The target is the small heat shock protein (SHSP) domain of a protein from flowering plants (Mesangiospermae). Its site combines strand residues with loops that offer hydrophobic, aromatic and charged side chains. The binder is a 92-residue minibinder that presents two helices to this surface.

Target sequence: MPLNEPMMNDKGSNSTPKHKKLKSIGLPKPRPQTCTDLVVSPEGAENQSVADVVDDGPIADWVKITVKETKNSFEVFALVPGLLRHEVRIQSDPAGRLIITGEPEQLDNPWGITPFKKIVSLPSRIDPLRTSAVISLHGRVFIRAPFEQ

Starting design: QSKAAQLAEFLRQLRLDLLRHAIKEQKKANKMRAKVKAKIAAGGGSYSEGQVAAMKAAAENKIDRMFSRMMKRLPKMFKRRMRRFLRRLAAQ

Here is the predicted structure of the unmutated complex.
Amino acid sequence: MPLNEPMMNDKGSNSTPKHKKLKSIGLPKPRPQTCTDLVVSPEGAENQSVADVVDDGPIADWVKITVKETKNSFEVFALVPGLLRHEVRIQSDPAGRLIITGEPEQLDNPWGITPFKKIVSLPSRIDPLRTSAVISLHGRVFIRAPFEQ
Amino acid sequence: QSKAAQLAEFLRQLRLDLLRHAIKEQKKANKMRAKVKAKIAAGGGSYSEGQVAAMKAAAENKIDRMFSRMMKRLPKMFKRRMRRFLRRLAAQ
């Protein structure tokens, strides 16, 4: 079977020059839902410095990602304007990496938006199996990533 | 600047303006959410679970409609800006 993924860290070890084998991680499936928990996006600068956010590929400076740490989780708020729900994908791993991918289907979209891939590096480990995402209309994304147990 | 570079910069500014509009609407949405949360808290438990759920759902529905109106308005504006830009570019 499969040899290995190029980006590998199967046990969350951060100092080992290990490379080969990544365990399958729990991927949240984004689900449209009627959320009744009036979740308020953070607007403060402190919330913007909790995590490192980088582009894998072309820079998408029209995408805003804000991270807030709560008692038992990270809450990630993404504005990906111009994208439909099915054009957004969210993946996570136990090392605290969140990947937010946007792929607009319409080549001539009126916004001029292009595909992007954001990698969010959270400052501590998470539990992908309990990570959830709500993708609201018009590119409003909320992700809750509980700390690992 | 080349025409290609001018087009790339124009498209970048369109995307940034789209984000600015989205941030503005999200701030309005957050204020609406905060007001409903405050109203529920001020009731001190006097609202039933069903009433609280209905208040939250009504707020989120209003927020969805607000965003939908924005996303209906913006394409016309952006298409007009694109046409003007392309005419200016062609006149060079």

All structures and changes in binding described here come from a computer model's assessment of predicted interfaces, and none is measured. Each step makes one or two swaps in the parent, the best design up to that point.

## Step 1: positions 15 and 63

With lysine in place of Arg15 and phenylalanine in place of Ile63, the binder scores far below the parent. On the first helix, Lys15 still lies against the target's Trp62, Gly112 and Ile113, but loses arginine's hydrogen bond to the Gly112 backbone. On the second, Phe63 presses against the target's Arg140, which isoleucine only grazes. Either the lost bond or the added bulk could be responsible.

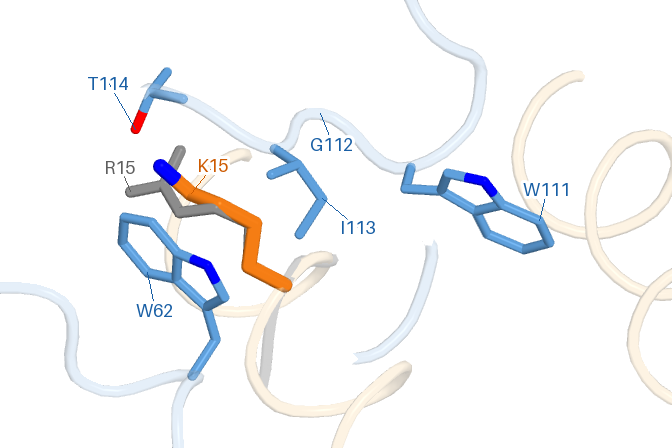
Lysine in place of Arg15 near the target's Trp62, Gly112 and Ile113, with the old side chain gray, the new one orange and target residues blue. Dashes in these pictures mark polar contacts in a single prediction; only those that persist from model to model count as bonds in the text.

## Step 2: positions 14 and 15

Phenylalanine in place of Leu14, together with asparagine in place of Arg15, is predicted to destabilize the complex severely, and the model cannot place the binder reliably. In the parent, Leu14 only brushes the target's Pro110 and Trp111. Asparagine may be too short to span arginine's contacts, or the ring may crowd the loop, but the two effects cannot be separated.

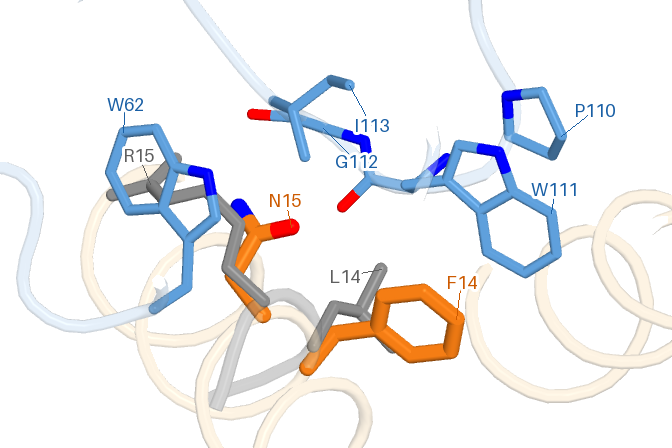
Phenylalanine in place of Leu14 and asparagine in place of Arg15, laid onto the parent's pose near the target's Trp62 and Pro110 to Ile113.

## Step 3: positions 19 and 67

A variant with phenylalanine in place of Leu19 and methionine in place of Phe67 scores far below the parent, with no dependable binding geometry. Leu19 nestles among the target's Trp62, Lys64, Leu79 and Pro81, where a rigid ring may not fit. The second swap removes an aromatic face from the target's His138 and Arg140, which could also matter.

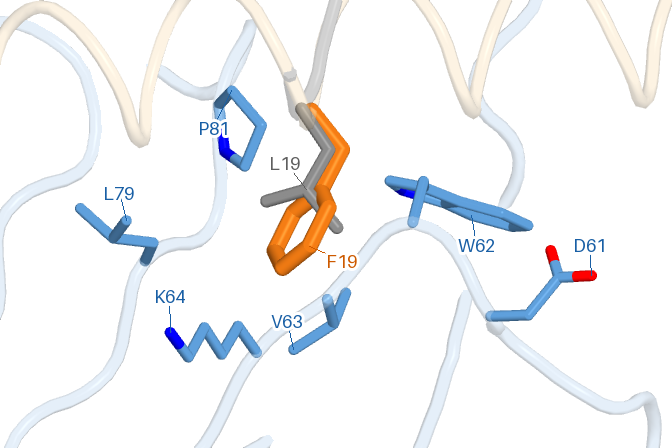
Phenylalanine in place of Leu19, laid onto the parent's pose among the target's Trp62, Lys64, Leu79 and Pro81.

## Step 4: position 11

Lysine in place of Leu11 is predicted to stabilize the complex, and this variant becomes the parent. Leucine, on the first helix, has no lasting contact with the target, while lysine just reaches the target's Trp111. A flexible, charged side chain may suit this edge better, although so light a touch does not fully explain the gain.

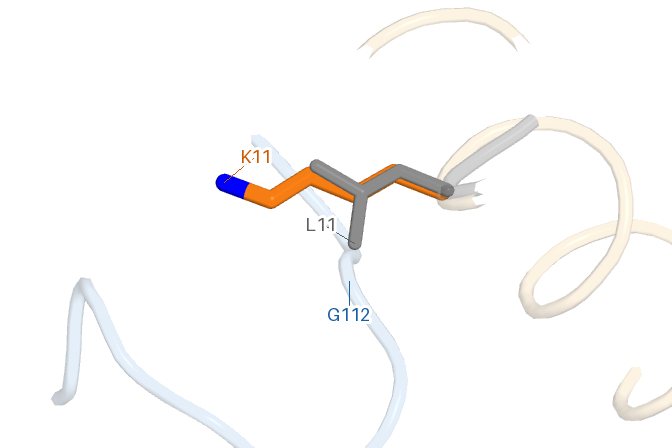
Lysine in place of Leu11, with the target's Gly112.

## Step 5: position 82

With arginine in place of Met82, the design scores level with the parent and is set aside. Methionine, late in the second helix, makes no consistent contact, whereas arginine hydrogen bonds to the backbone of the target's Asn109. Meanwhile the binder's Lys27 leaves the target's Glu43. A peripheral bond like this may do little more than replace one to water.

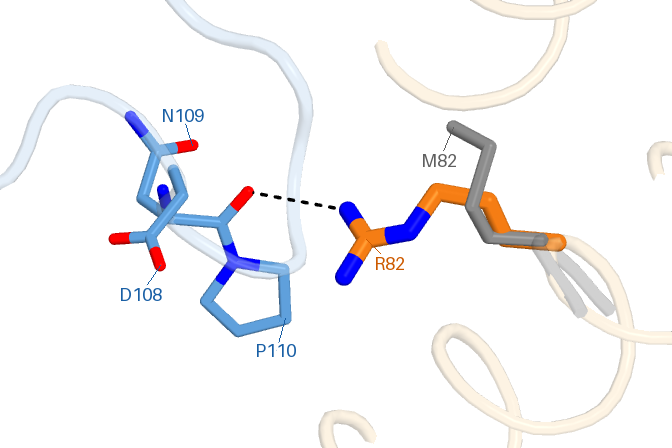
Arginine in place of Met82 beside the target's Asp108, Asn109 and Pro110.

## Step 6: position 63

Proline in place of Ile63 scores below the parent. Both residues merely graze the target's Arg140, but the binder's Gln26, Asn30 and Lys37 lose contacts with the target's Leu79, Ser41 and Leu38, respectively, and Gln26 settles against Ser41. Proline cannot donate a backbone hydrogen bond, so it may distort the second helix here and shift the first.

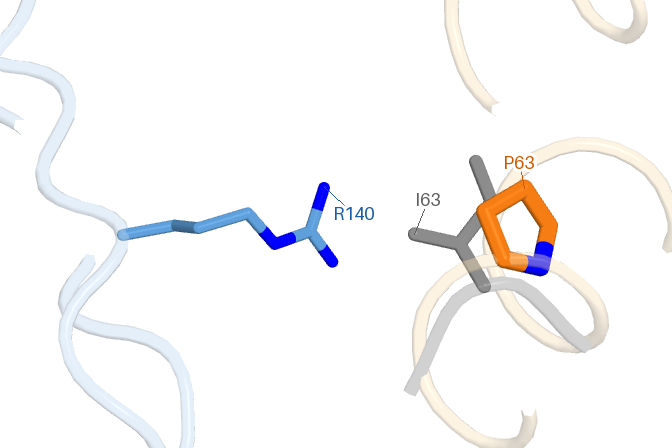
Proline in place of Ile63, with the target's Arg140.

## Step 7: position 12

Histidine in place of Arg12 leaves predicted stability essentially unchanged, and the parent stays. Arginine's salt bridge to the target's Asp61 gives way to a hydrogen bond and close packing with the same residue. A polar partner appears sufficient here, even without a full positive charge.

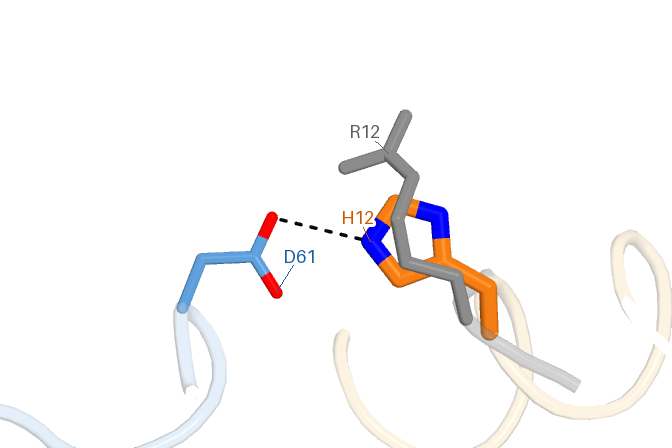
Histidine in place of Arg12, with the target's Asp61.

## Step 8: positions 22 and 71

Glycine in place of Ala22, paired with glutamate in place of Met71, is predicted to destabilize the complex. Glycine gives up alanine's contact with the target's Pro81 and only skims Leu79 and His138. Glu71 meets the target's Leu137 and bonds to the His138 backbone, but abandons Trp111, which methionine covers. The binder's Asn30 also loses its bonds to the target's Glu43 and Ser41 backbone. New contacts along the second helix apparently cannot make up for these losses.

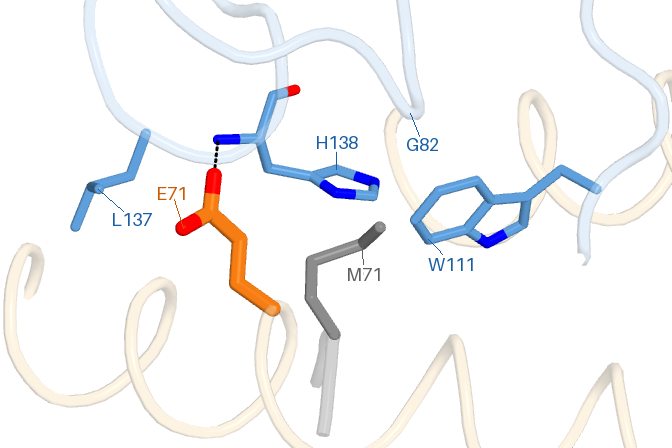
Glutamate in place of Met71 near the target's Trp111, Leu137 and His138.

## Step 9: positions 15 and 56

Combining lysine in place of Arg15 with alanine in place of Lys56 scores about the same as the parent, and neither swap is kept. Lys15 again loses the bond to the target's Gly112. Ala56 still touches the target's Asp37 and Leu38, but forfeits a salt bridge to Asp37 and a bond to the Thr36 backbone. A new bond from the binder's Glu60 to the target's Leu38 backbone may compensate. Lysine's acceptability here casts suspicion on Phe63 in step 1, though the parents differ.

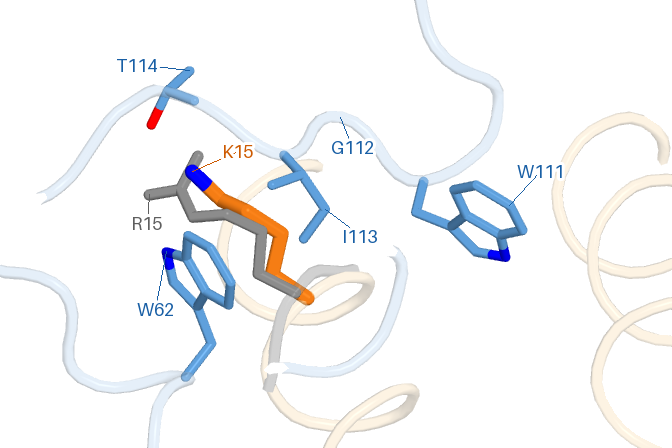
Lysine in place of Arg15 near the target's Trp62 and Trp111 to Thr114.

## Step 10: positions 22 and 68

The design with phenylalanine in place of Ala22 and aspartate in place of Ser68 scores above the parent, and both swaps are carried forward. Alanine touches only the target's Pro81, whereas the ring spans Leu79, Pro81 and His138, plausibly filling spare room. Asp68 preserves serine's hydrogen bond to the target's His138, although the binder's Phe67 loses contact with that histidine. This step alone cannot divide the credit.

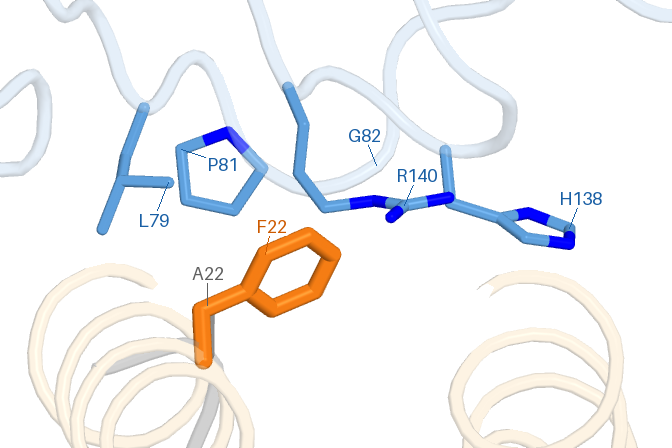
Phenylalanine in place of Ala22 among the target's Leu79, Pro81 and His138.

## Step 11: positions 18 and 23

Alanine in place of Leu18, with tryptophan in place of Ile23, is predicted to destabilize the complex greatly, leaving the binder's position uncertain. In the parent, Leu18 covers the target's Pro81 and Trp111, and Ile23 rests against its Lys64. Shrinking the first could open a hydrophobic gap, while enlarging the second could cause a clash.

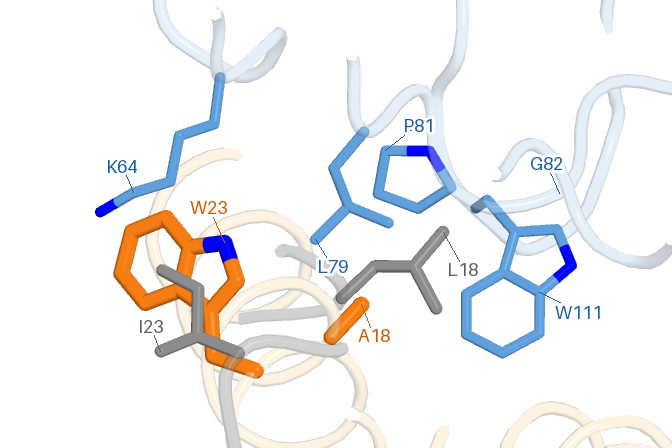
Alanine in place of Leu18 and tryptophan in place of Ile23, with the target's Lys64, Pro81 and Trp111.

## Step 12: position 22

Threonine in place of Phe22 scores below the parent. It keeps the target's Leu79 and Pro81 but falls short of His138, and the return of the binder's Phe67 to that histidine does not restore the score. Because Asp68 is still present, this single swap suggests that the ring contributes to the gain in step 10.

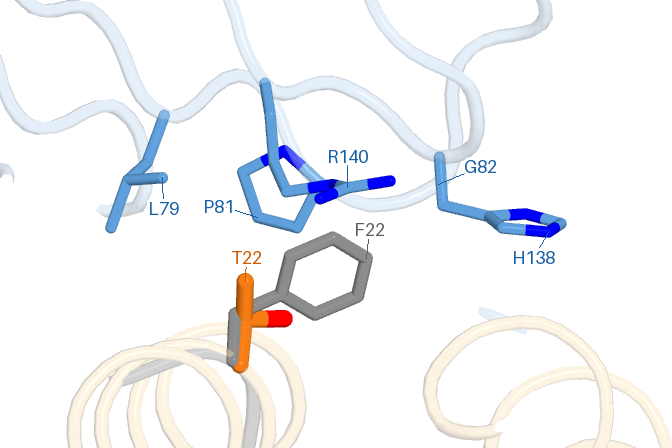
Threonine in place of Phe22 near the target's Leu79, Pro81 and His138.

## Step 13: position 12

With lysine in place of Arg12, predicted stability hardly moves, and arginine is retained. Lysine makes only glancing contact with the target's Asp61, without the salt bridge. Together with the histidine result, this implies that the bridge contributes little, perhaps because water competes for both charges.

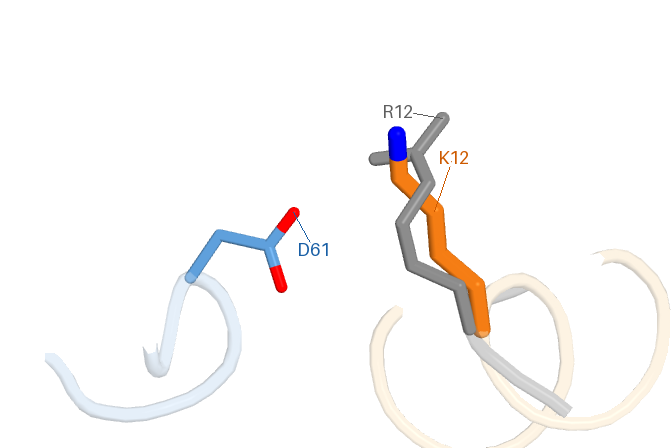
Lysine in place of Arg12, with the target's Asp61.

## Step 14: position 75

Lysine in place of Pro75 is predicted to stabilize the complex, giving a new parent. Proline touches the target's Trp111, while lysine's long side chain lies along both Trp111 and Pro110. Removing proline may also make the second helix more regular. The gain comes even though the binder's Phe78 leaves the target's Pro110 and its Gln26 loses a hydrogen bond to the target's Ser41.

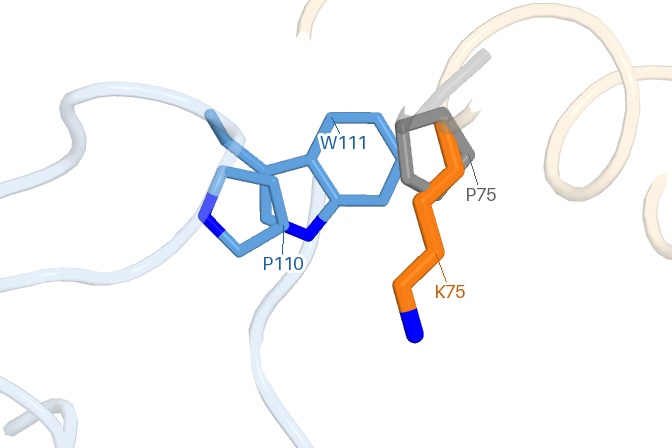
Lysine in place of Pro75 beside the target's Pro110 and Trp111.

## Step 15: position 22

The variant with valine in place of Phe22 scores below the parent. The ring by now reaches the target's Arg140 as well as Leu79, Pro81 and His138, but valine retains only Leu79 and Pro81. A backbone hydrogen bond between the binder's Arg15 and the target's Trp111 also disappears. Since nonpolar valine fares like the similarly sized threonine, reach seems to matter more than polarity.

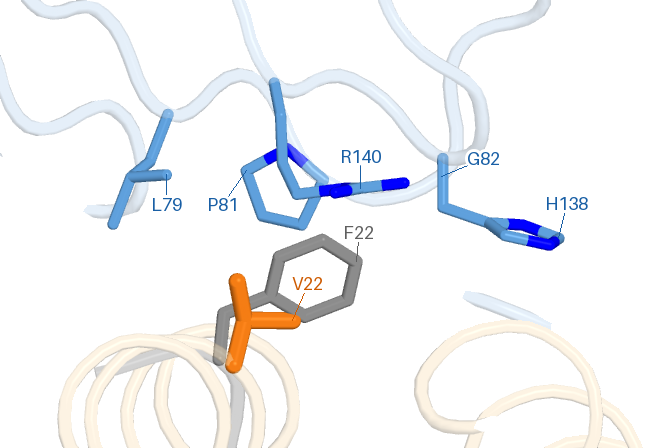
Valine in place of Phe22 near the target's Leu79, Pro81, His138 and Arg140.

## Step 16: position 57

Serine in place of Ala57 scores on a par with the parent and is not adopted. Neither residue at this second-helix position engages the target consistently, so the added hydroxyl seems to have little to gain or disturb.

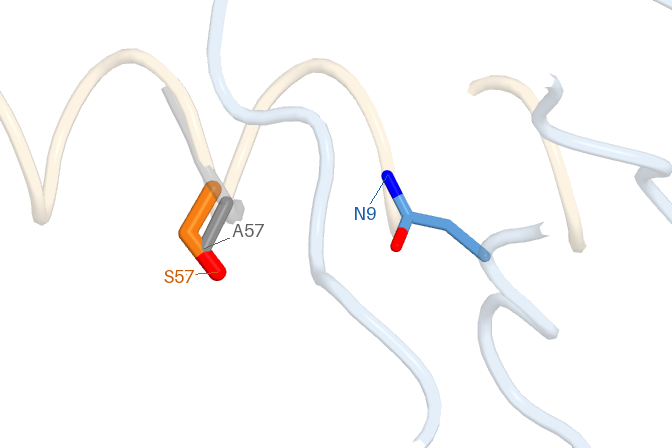
Serine in place of Ala57, with the target's Asn9.

## Step 17: position 33

Threonine in place of Arg33 makes no appreciable difference to predicted stability, so the parent stands. It keeps arginine's contacts with the target's Leu38 and Val40 and removes a positive charge near the target's Arg140. Any relief from repulsion may be offset elsewhere: the binder's Gln26 gains a bond to the target's Val39 backbone, but its Phe22 and Leu19 lose the target's Arg140 and Lys64, respectively.

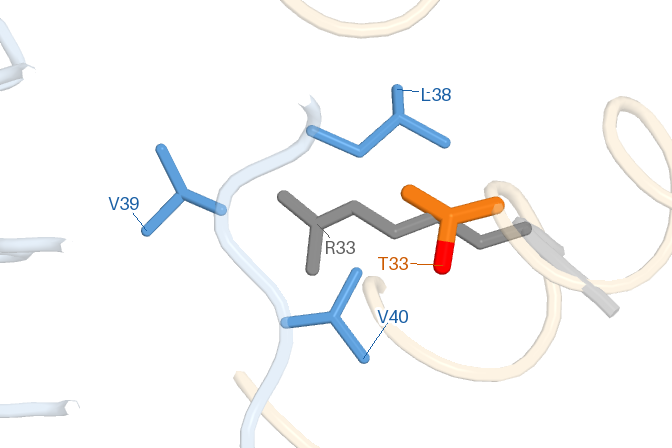
Threonine in place of Arg33 beside the target's Leu38, Val39 and Val40.

## Step 18: positions 22 and 33

Leucine in place of Phe22, combined with tyrosine in place of Arg33, is predicted to destabilize the complex. Leucine holds only the target's Pro81, and tyrosine loses Leu38 and Val40 without finding another steady partner. A new salt bridge from the binder's Glu60 to the target's Arg140 does not rescue the design. The result fits the earlier losses at position 22, although tyrosine may share the blame.

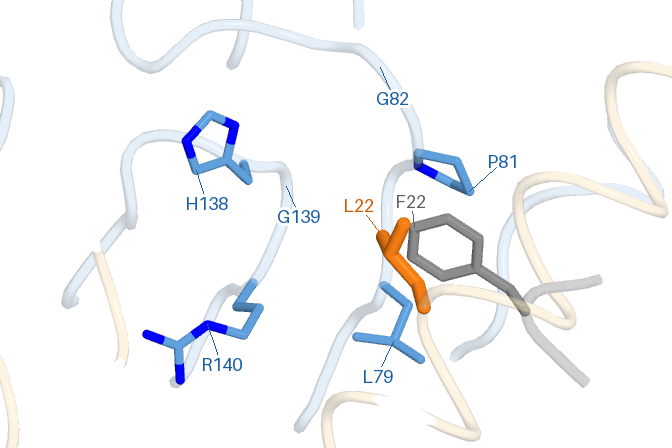
Leucine in place of Phe22 near the target's Leu79, Pro81, His138 and Arg140.

## What the predictions favor

The best design is the one from step 14, which carries Lys11, Phe22, Asp68 and Lys75. It scores far above the start, and its interface is predicted with confidence.

Final design: QSKAAQLAEFKRQLRLDLLRHFIKEQKKANKMRAKVKAKIAAGGGSYSEGQVAAMKAAAENKIDRMFDRMMKRLKKMFKRRMRRFLRRLAAQ

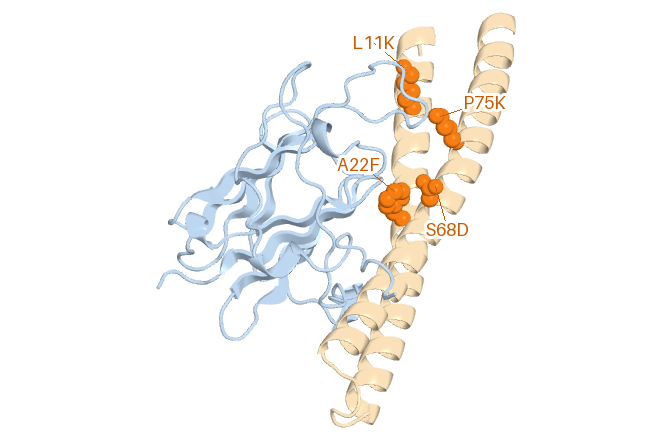
The final complex, with the target pale blue, the binder pale orange and side chains that differ from the start as orange spheres.

The predictions most clearly favor a large aromatic side chain at binder position 22, spanning the target's Leu79, Pro81, His138 and Arg140. Around the target's loop from Pro110 to Ile113, they favor long side chains: lysine at binder positions 11 and 75, and arginine at 15, where lysine also seems tolerated. The binder's Leu18, Met71, Leu74 and Phe78 cover the target's Trp111, while its Leu19 lies between the target's Trp62 and Pro81. These hydrophobic residues look worth preserving, though the evidence comes from paired swaps or contacts alone.

Among the polar contacts, the binder's Asn30, Asp64 and Asp68 meet the target's Ser41, Arg140 and His138, respectively, but their separate worth is untested. Binder positions 12, 33, 57 and 82 tolerate some change, and neither an extra peripheral hydrogen bond nor the removal of a like charge brings a predicted gain. The predictions argue against smaller side chains at position 22 and proline at 63 or 75. More tentatively, they discourage added bulk at 19, 23 or 63, shortening at 15 or 18, and a charge in place of Met71.